# An antibody Fv against the sporulation regulator SpoIIID

The starting design was an antibody Fv set against SpoIIID, a transcriptional regulator from Bacillota.

Target sequence: MRDYIEERAVEIADYIIENSATVRQTAKQFRISKSTVHKDVTERLLQINPSLAQEARKVLDMNKSERHIRGGMATREKYLHQHLRQM

Starting design: VH: QVQLQQSAAELARPGASVKMSCKASGYISRSLAIHWVKQRPGQGLEWIGYIRPPYGNTEYNQNFKDKTTLTADKSSSTAYMQLNSLTSEDSAVYYCARIDHKRDAYYWGQGTLVTVSA VL: DIVLTQSPASLAVSLGQRATISCRASESLSVDGLELLNWFQQTPGQPPKLLIYGASNLASGVPARFSGSGSGTDFSLNIHPMEEDDTAMYFCQQNLRYPSTFGGGTKLEIK

Modelled complex:
């Protein structure tokens, strides 16, 4: 199986791990869709190198978790700024 | 930027073996894959296979599976190709190459000339 | 194996004119919205140089007079205007499936 797609999947995983990259950042860097990044890491890479796939997924899961925390904090900060200005 | 430095030209007799090297330098990642390509004088290009030095895994063109052995030294980011049971058909320039999918770039070594002569 | 058939095998083009090289694949090279067909230039004594990747994308540092087109099984490399430095061998390559394969080459020279 198969050439460009397999090589890309490995390179994507390496990029995610080295840079603690999000799916969106990775998709931009490789000029592919976010769904293709997911497919490369979850489906394609699992068949090629399961250990690398698991490592990359741990990074993506951590980034998703941190994004929810950062997003919630940013929304809270924005609300507080707006509320203080009105006062 | 990655540079690929190949070993010097080889002169060998029929039936012998030669082992050539391709050293990657510059920024090296664990996604590194080294491809090998054969070109006989005045002829086209044939893909031989690849190896990933960080993992040691390989893929071979079936036409070269009995002719070639790909190995690597992870600590030095060096790939090796051994050609066995040489014949005149093995006289060629052998290139190593790397694809960088992030930059959409091909990096080629300078080639290693193998001459098989009685 | 995927067979790539280039035509013509040899082509002579006057300076300033258009050169067109064809590559036909024995099966479709399309996957995930990509066309996995590359074009390489090779001058004597040098390794190949990437010109076009993904059928139509100009590689970094390659002059805009080079362009690629096509999809599926039929692809073309276009050079316009033809310049002295473009005298070389040209190869198409597919990397959809192992073994990666190359076209037989086109020798391009000034008429």

Numbering runs sequentially along each chain. The Fv lay along the target's first helix, with heavy-chain CDR-H1 against target Val10 to Glu18 and CDR-H3 between that helix and target Phe30 and Arg31. The light chain covered the target's N-terminus, including Tyr4.

All structures and effects of sequence changes were inferred from predictions, not measured. Each trial modified the incumbent, the best design so far.

## Trial 1

Heavy-chain p.Ser29Leu with light-chain p.Asn95Gln/p.Tyr98Trp left computed binding about level. Leu29 traded a hydrogen bond to target Asp14 for packing on Glu11, while heavy-chain Tyr55 picked up a bond to Asp14. Both light-chain replacements preserved their contacts. The starting design remained the incumbent.

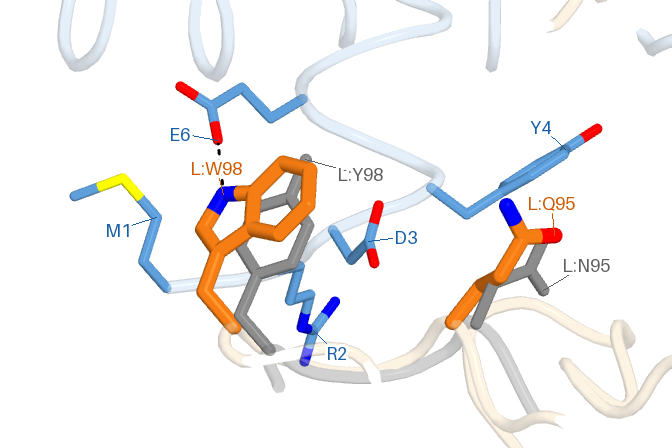
Light-chain p.Asn95Gln/p.Tyr98Trp beside target Met1 to Tyr4 and Glu6, with old side chains gray, new ones orange and target residues blue. The close-ups each come from a single predicted structure, whose polar contacts are dashed; the description keeps to bonds found in a majority of the models.

## Trial 2

Heavy-chain p.Ser31Thr/p.Asp100Tyr with light-chain p.Tyr98Ser was predicted to impair binding. Ser31 had nestled against target Val10, Glu11 and Asp14, and Tyr98 against Met1 and Asp3. Crowding at the first site or lost packing at the second may have contributed, but the variant could not be placed reliably.

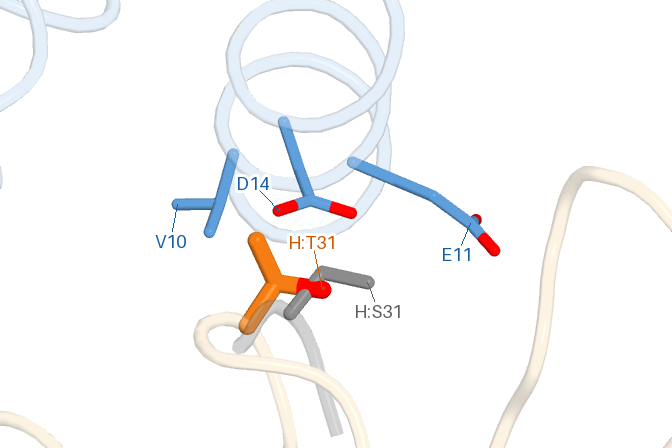
Heavy-chain p.Ser31Thr near target Val10, Glu11 and Asp14.

## Trial 3

With heavy-chain p.His101Tyr/p.Asp104Tyr and light-chain p.Ser100His, computed binding went down. His101 had sat among target Tyr4, Glu7, Arg8, Glu11 and Phe30, and Asp104 had formed a salt bridge with target Arg31. No dependable arrangement emerged to show how the tyrosines fitted.

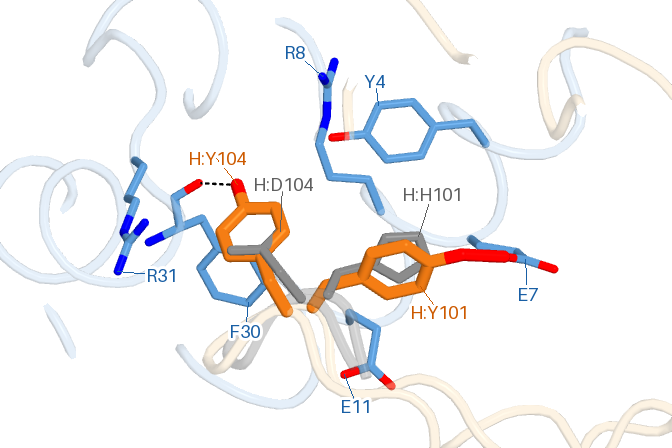
Heavy-chain p.His101Tyr/p.Asp104Tyr near target Tyr4, Glu11, Phe30 and Arg31.

## Trial 4

Heavy-chain p.Tyr27Asp/p.Tyr55Lys/p.Asp100Tyr was predicted to impair binding. Tyr27 had hydrogen-bonded to target Glu18, which an aspartate might repel. Removing Asp100's like charge beside target Glu11 did not rescue the combination, whose placement was uncertain.

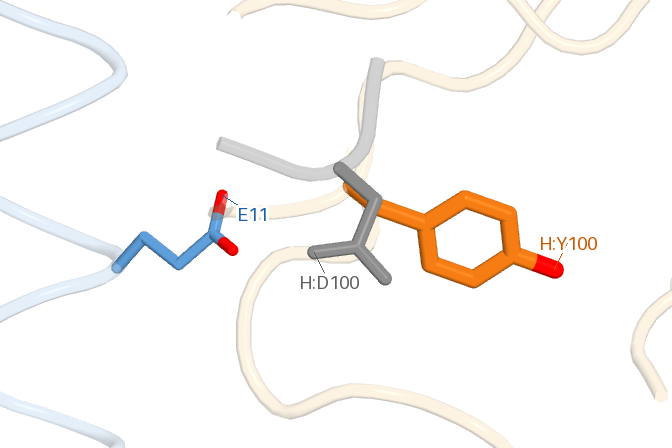
Heavy-chain p.Asp100Tyr near target Glu11, overlaid on the earlier design's pose.

## Trial 5

Computed binding fell with heavy-chain p.Tyr27Phe/p.Arg52Trp and light-chain p.Leu96Pro. Phe27 lacked the hydroxyl that had reached target Glu18, tryptophan added bulk where Arg52 had met target Val10, and proline constrained CDR-L3. Without a trustworthy complex, none could be singled out.

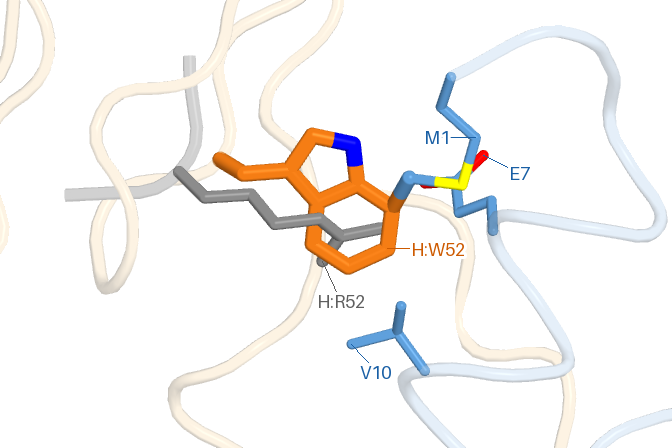
Heavy-chain p.Arg52Trp near target Met1, Glu7 and Val10.

## Trial 6

Heavy-chain p.Ile99Gly/p.His101Phe with light-chain p.Asn95Gln lowered computed binding. The new contacts were unresolved, but Gln95 had been tolerated in trial 1. Ile99 had only grazed target Glu7 and Glu11, so any harm from glycine may have come from loosening CDR-H3.

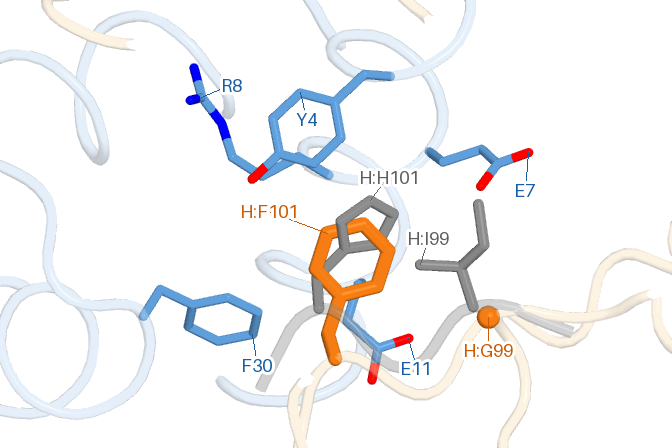
Heavy-chain p.Ile99Gly/p.His101Phe near target Tyr4, Glu7, Arg8, Glu11 and Phe30.

## Trial 7

Heavy-chain p.Tyr27Ser/p.Ser29Asp/p.Tyr55Gly was predicted to impair binding. It altered both residues that had hydrogen-bonded to target Glu18 and Asp14, and added a carboxylate near this acidic pair. Repulsion was plausible, although no firm structure confirmed it.

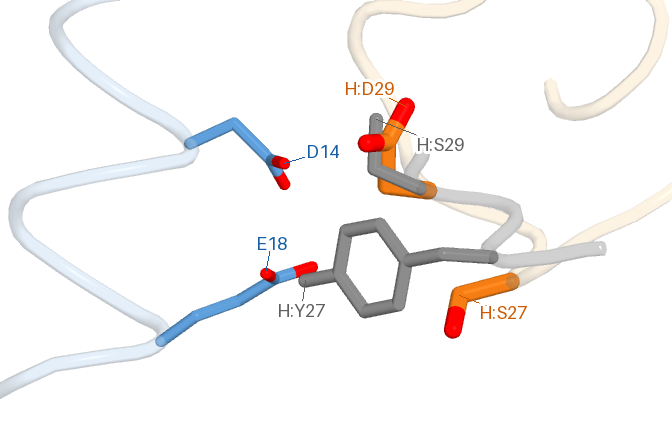
Heavy-chain p.Tyr27Ser/p.Ser29Asp near target Asp14 and Glu18.

## Trial 8

Heavy-chain p.His101Phe/p.Lys102Pro with light-chain p.Ser100Gln made little difference to computed binding. Phe101 retained histidine's packing, but the backbone bonds from positions 101 and 102 to target Glu11 disappeared; proline has no amide hydrogen to donate. A new bond from Gln100 to target Asp3 may have compensated. The incumbent stayed, and the tolerance of Phe101 cast suspicion on Gly99 in trial 6.

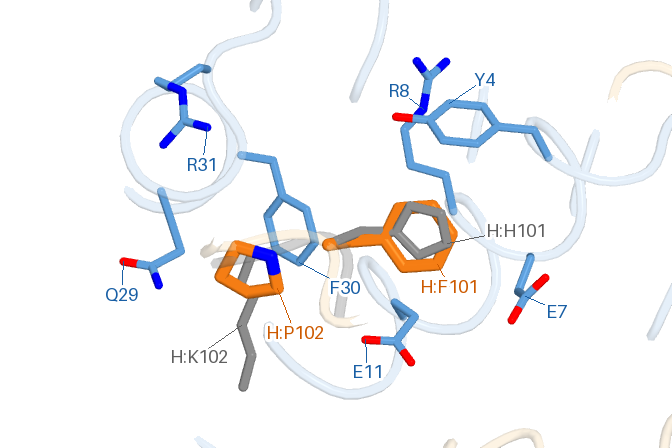
Heavy-chain p.His101Phe/p.Lys102Pro near target Tyr4, Glu11, Phe30 and Arg31.

## Trial 9

For heavy-chain p.Arg52Tyr with light-chain p.Asn95Phe/p.Tyr98Met, computed binding went down. Asn95 had lain backbone to backbone with target Tyr4, where a rigid ring might fit poorly. Arg52, beside target Val10, again became aromatic. The predicted complex was too uncertain to separate these effects.

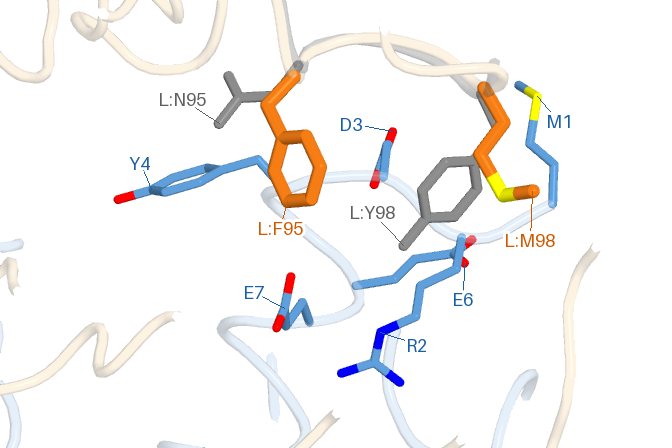
Light-chain p.Asn95Phe/p.Tyr98Met near target Met1 to Tyr4, Glu6 and Glu7.

## Trial 10

Heavy-chain p.Arg30Tyr/p.His35Phe with light-chain p.Val31Gln was predicted to impair binding. Tyr30 could not reproduce arginine's salt bridge to target Glu55, nor Phe35 histidine's hydrogen bond to target Glu7. Gln31 replaced a compact contact with target Ile5. These were likely costs, though no convincing pose was found.

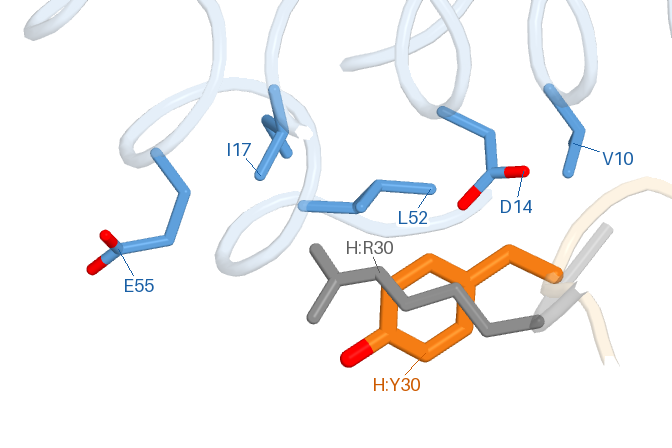
Heavy-chain p.Arg30Tyr near target Asp14, Ile17, Leu52 and Glu55.

## Trial 11

Computed binding dropped with heavy-chain p.Ala33Arg/p.His101Asp/p.Lys102Ile. The resulting geometry was unclear, but Asp101 put a negative charge where histidine had packed against target Glu7 and Glu11, probably a poor match. Arg33 also demanded far more room than alanine.

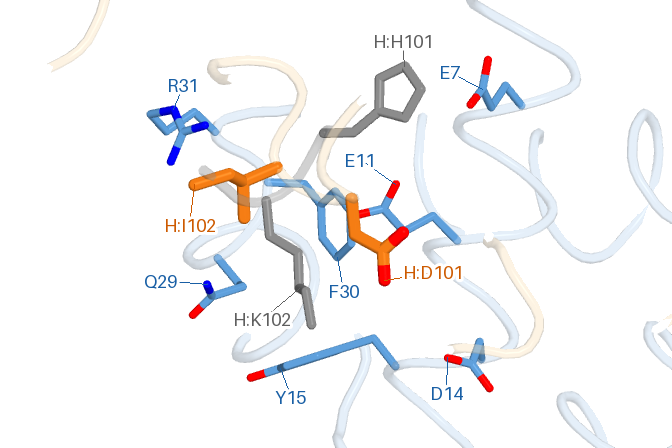
Heavy-chain p.His101Asp/p.Lys102Ile near target Glu7, Glu11, Tyr15 and Phe30, overlaid on the earlier design's pose.

## Trial 12

Heavy-chain p.Ala33Ser/p.Asp104Phe with light-chain p.Arg97Glu was predicted to improve binding. Phe104 exchanged the salt bridge to target Arg31 for packing on both Phe30 and Arg31, and light-chain Tyr53 gained a hydrogen bond to Arg31. Glu97 paired with target Arg2, replacing a like charge, while Ser33 made no consistent contact. Aromatic packing and charge matching may both have helped. This variant became the incumbent.

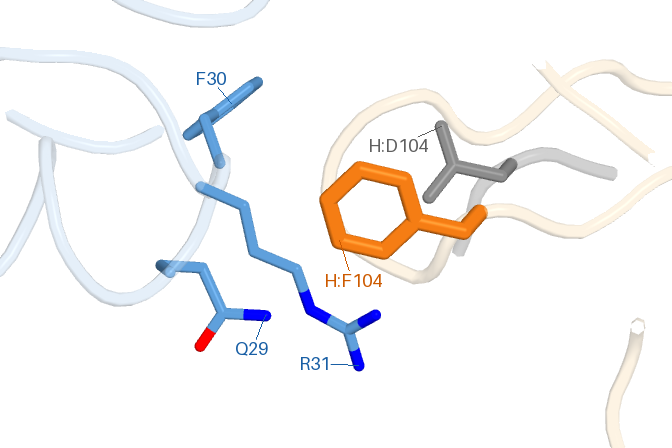
Heavy-chain p.Asp104Phe near target Gln29, Phe30 and Arg31.

## Trial 13

With heavy-chain p.Asp100Leu/p.His101Leu and light-chain p.Leu36Thr, computed binding went up sharply. Leu100 removed the negative charge beside target Glu11. Leu101 kept the backbone bond to Glu11 and extended its packing to target Glu7 and Arg8, while Thr36 still met target Tyr4. Heavy-chain Ser31 and Ser33 gained bonds to target Asp14 and Glu7, respectively. Relieved repulsion and a snugger fit were plausible joint causes, and all three changes were carried forward.

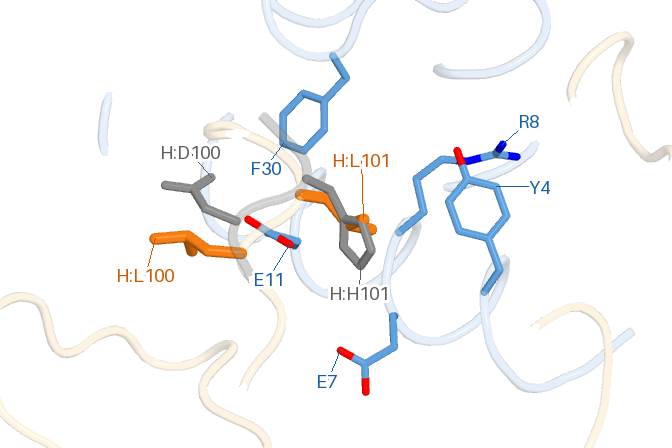
Heavy-chain p.Asp100Leu/p.His101Leu near target Tyr4, Glu7, Arg8, Glu11 and Phe30.

## Trial 14

Heavy-chain p.Lys102Ala with light-chain p.Asn95Ser/p.Glu97Arg left computed binding essentially unchanged. Ala102 preserved the backbone bonds to target Glu11 and Gln29, suggesting that lysine's charge was dispensable. Ser95 lost the backbone bond to target Tyr4. Glu97 had only brushed target Arg2 in this incumbent, perhaps explaining why its reversal was tolerated. The changes were not kept.

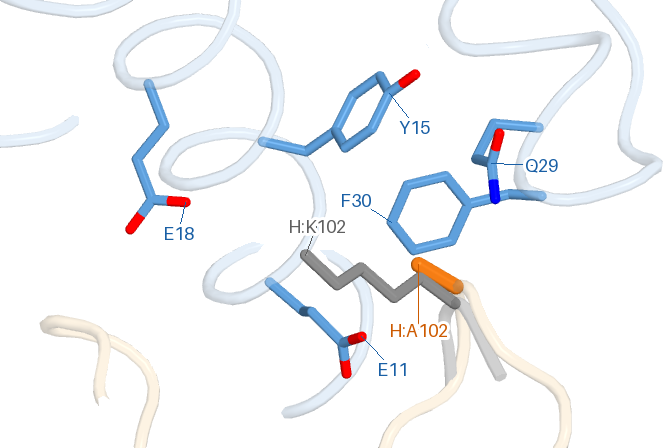
Heavy-chain p.Lys102Ala near target Glu11, Tyr15, Gln29 and Phe30.

## Trial 15

Heavy-chain p.Ser31Asn/p.Ser33Val/p.Leu100Ile was predicted to impair binding severely. Asn31 lost serine's hydrogen bond to target Asp14 and its packing on Val10 and Glu11, and Val33 could not bond to target Glu7. Heavy-chain Tyr27, Ser29 and Arg52 also lost their polar contacts, suggesting that the larger side chains displaced CDR-H1. Ile100, like leucine, scarcely met the target.

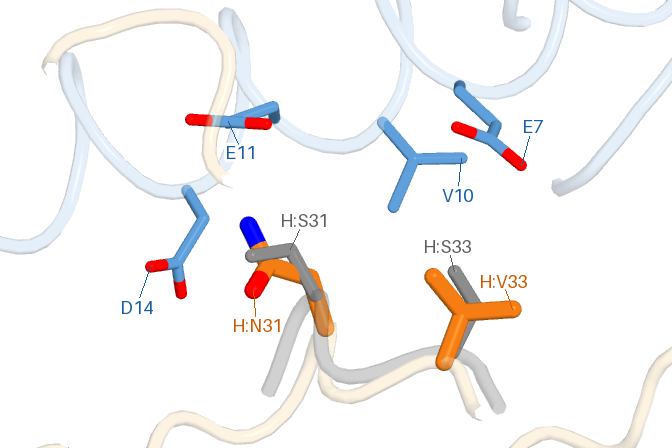
Heavy-chain p.Ser31Asn/p.Ser33Val near target Glu7, Val10, Glu11 and Asp14.

## Trial 16

Computed binding went up with heavy-chain p.Lys102Tyr and light-chain p.Val31Thr/p.Ser100Tyr. Tyr102 kept both backbone bonds and spread its packing from target Phe30 to Tyr15 and Gln29, plausibly suiting this aromatic patch. Thr31 still met target Ile5, and Tyr100 only skimmed target Glu7. Heavy-chain Tyr50 bonded to Glu7 as heavy-chain Ser33 and His35 let go, and light-chain Glu27 paired with target Arg2. The variant became the incumbent.

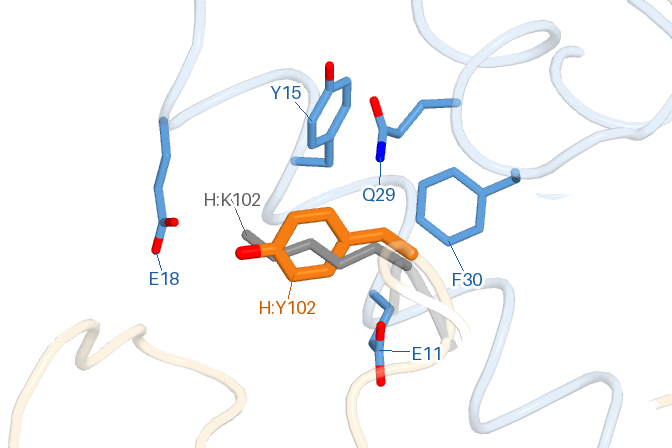
Heavy-chain p.Lys102Tyr near target Glu11, Tyr15, Gln29 and Phe30.

## Trial 17

Light-chain p.Asn95Tyr/p.Leu96Glu/p.Tyr98Asn sent computed binding steeply down. In the incumbent, Leu96 had made backbone bonds to target Asp3 and Tyr4, and Tyr98 had packed on and bonded to Asp3 and Glu7. Adding an acid and removing that ring may have unseated CDR-L3, but the variant had no credible pose.

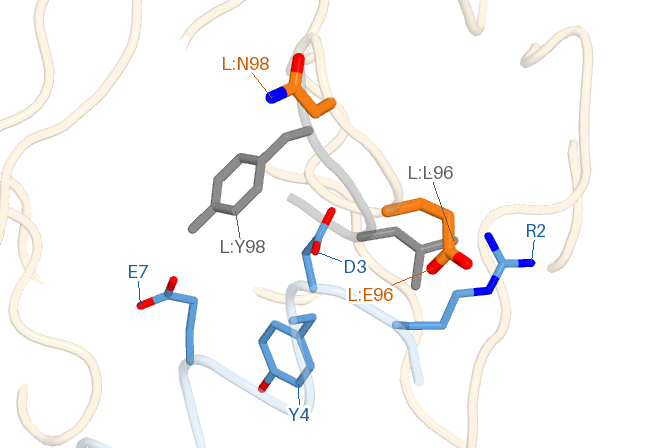
Light-chain p.Leu96Glu/p.Tyr98Asn near target Arg2, Asp3, Tyr4 and Glu7, overlaid on the earlier design's pose.

## What the target favored

The best design came from trial 16 and also carried the changes of trials 12 and 13. Its computed binding was far above that of the start, with moderate confidence in the interface.

Final design: VH: QVQLQQSAAELARPGASVKMSCKASGYISRSLSIHWVKQRPGQGLEWIGYIRPPYGNTEYNQNFKDKTTLTADKSSSTAYMQLNSLTSEDSAVYYCARILLYRFAYYWGQGTLVTVSA VL: DIVLTQSPASLAVSLGQRATISCRASESLSTDGLETLNWFQQTPGQPPKLLIYGASNLASGVPARFSGSGSGTDFSLNIHPMEEDDTAMYFCQQNLEYPYTFGGGTKLEIK

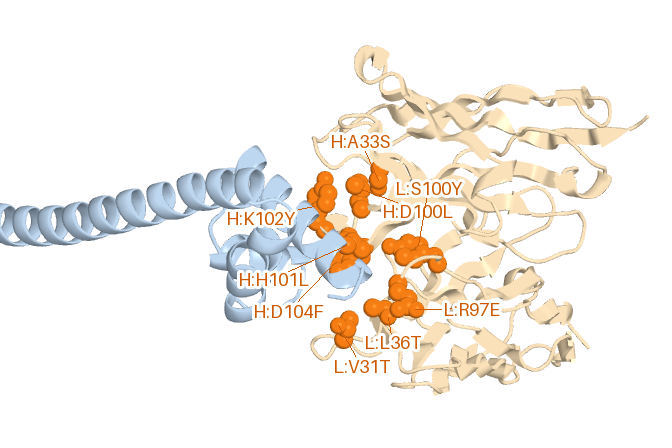
The final complex, with the target pale blue, the binder pale orange and side chains differing from the start as orange spheres.

Because changes came in groups, individual preferences remained inferences. The predictions favored an uncharged, hydrophobic CDR-H3: leucine at heavy-chain 100 and 101, beside target Glu11, and aromatics at 102 and 104, against target Tyr15, Phe30 and Arg31. Backbone bonds to target Glu11 and Gln29 anchored this loop.

The acidic helix face suited hydrogen-bond donors and positive charges. Heavy-chain Tyr27 served target Glu18, Arg30 served Glu55, the small Ser31 served Asp14, and Tyr50 and Arg52 served Glu7. On the light chain, acids faced basic partners, with Glu27 and Glu97 at target Arg2 and Asp32 at target Arg8 and Arg44. Light-chain Leu96 and Tyr98 held the target's N-terminus, while Leu34 and Thr36 packed on target Tyr4.

The predictions argued against acids facing the target's carboxylates, larger residues at heavy-chain 31 and 33, aromatics at heavy-chain 52 or light-chain 95, and loss of heavy-chain Tyr27.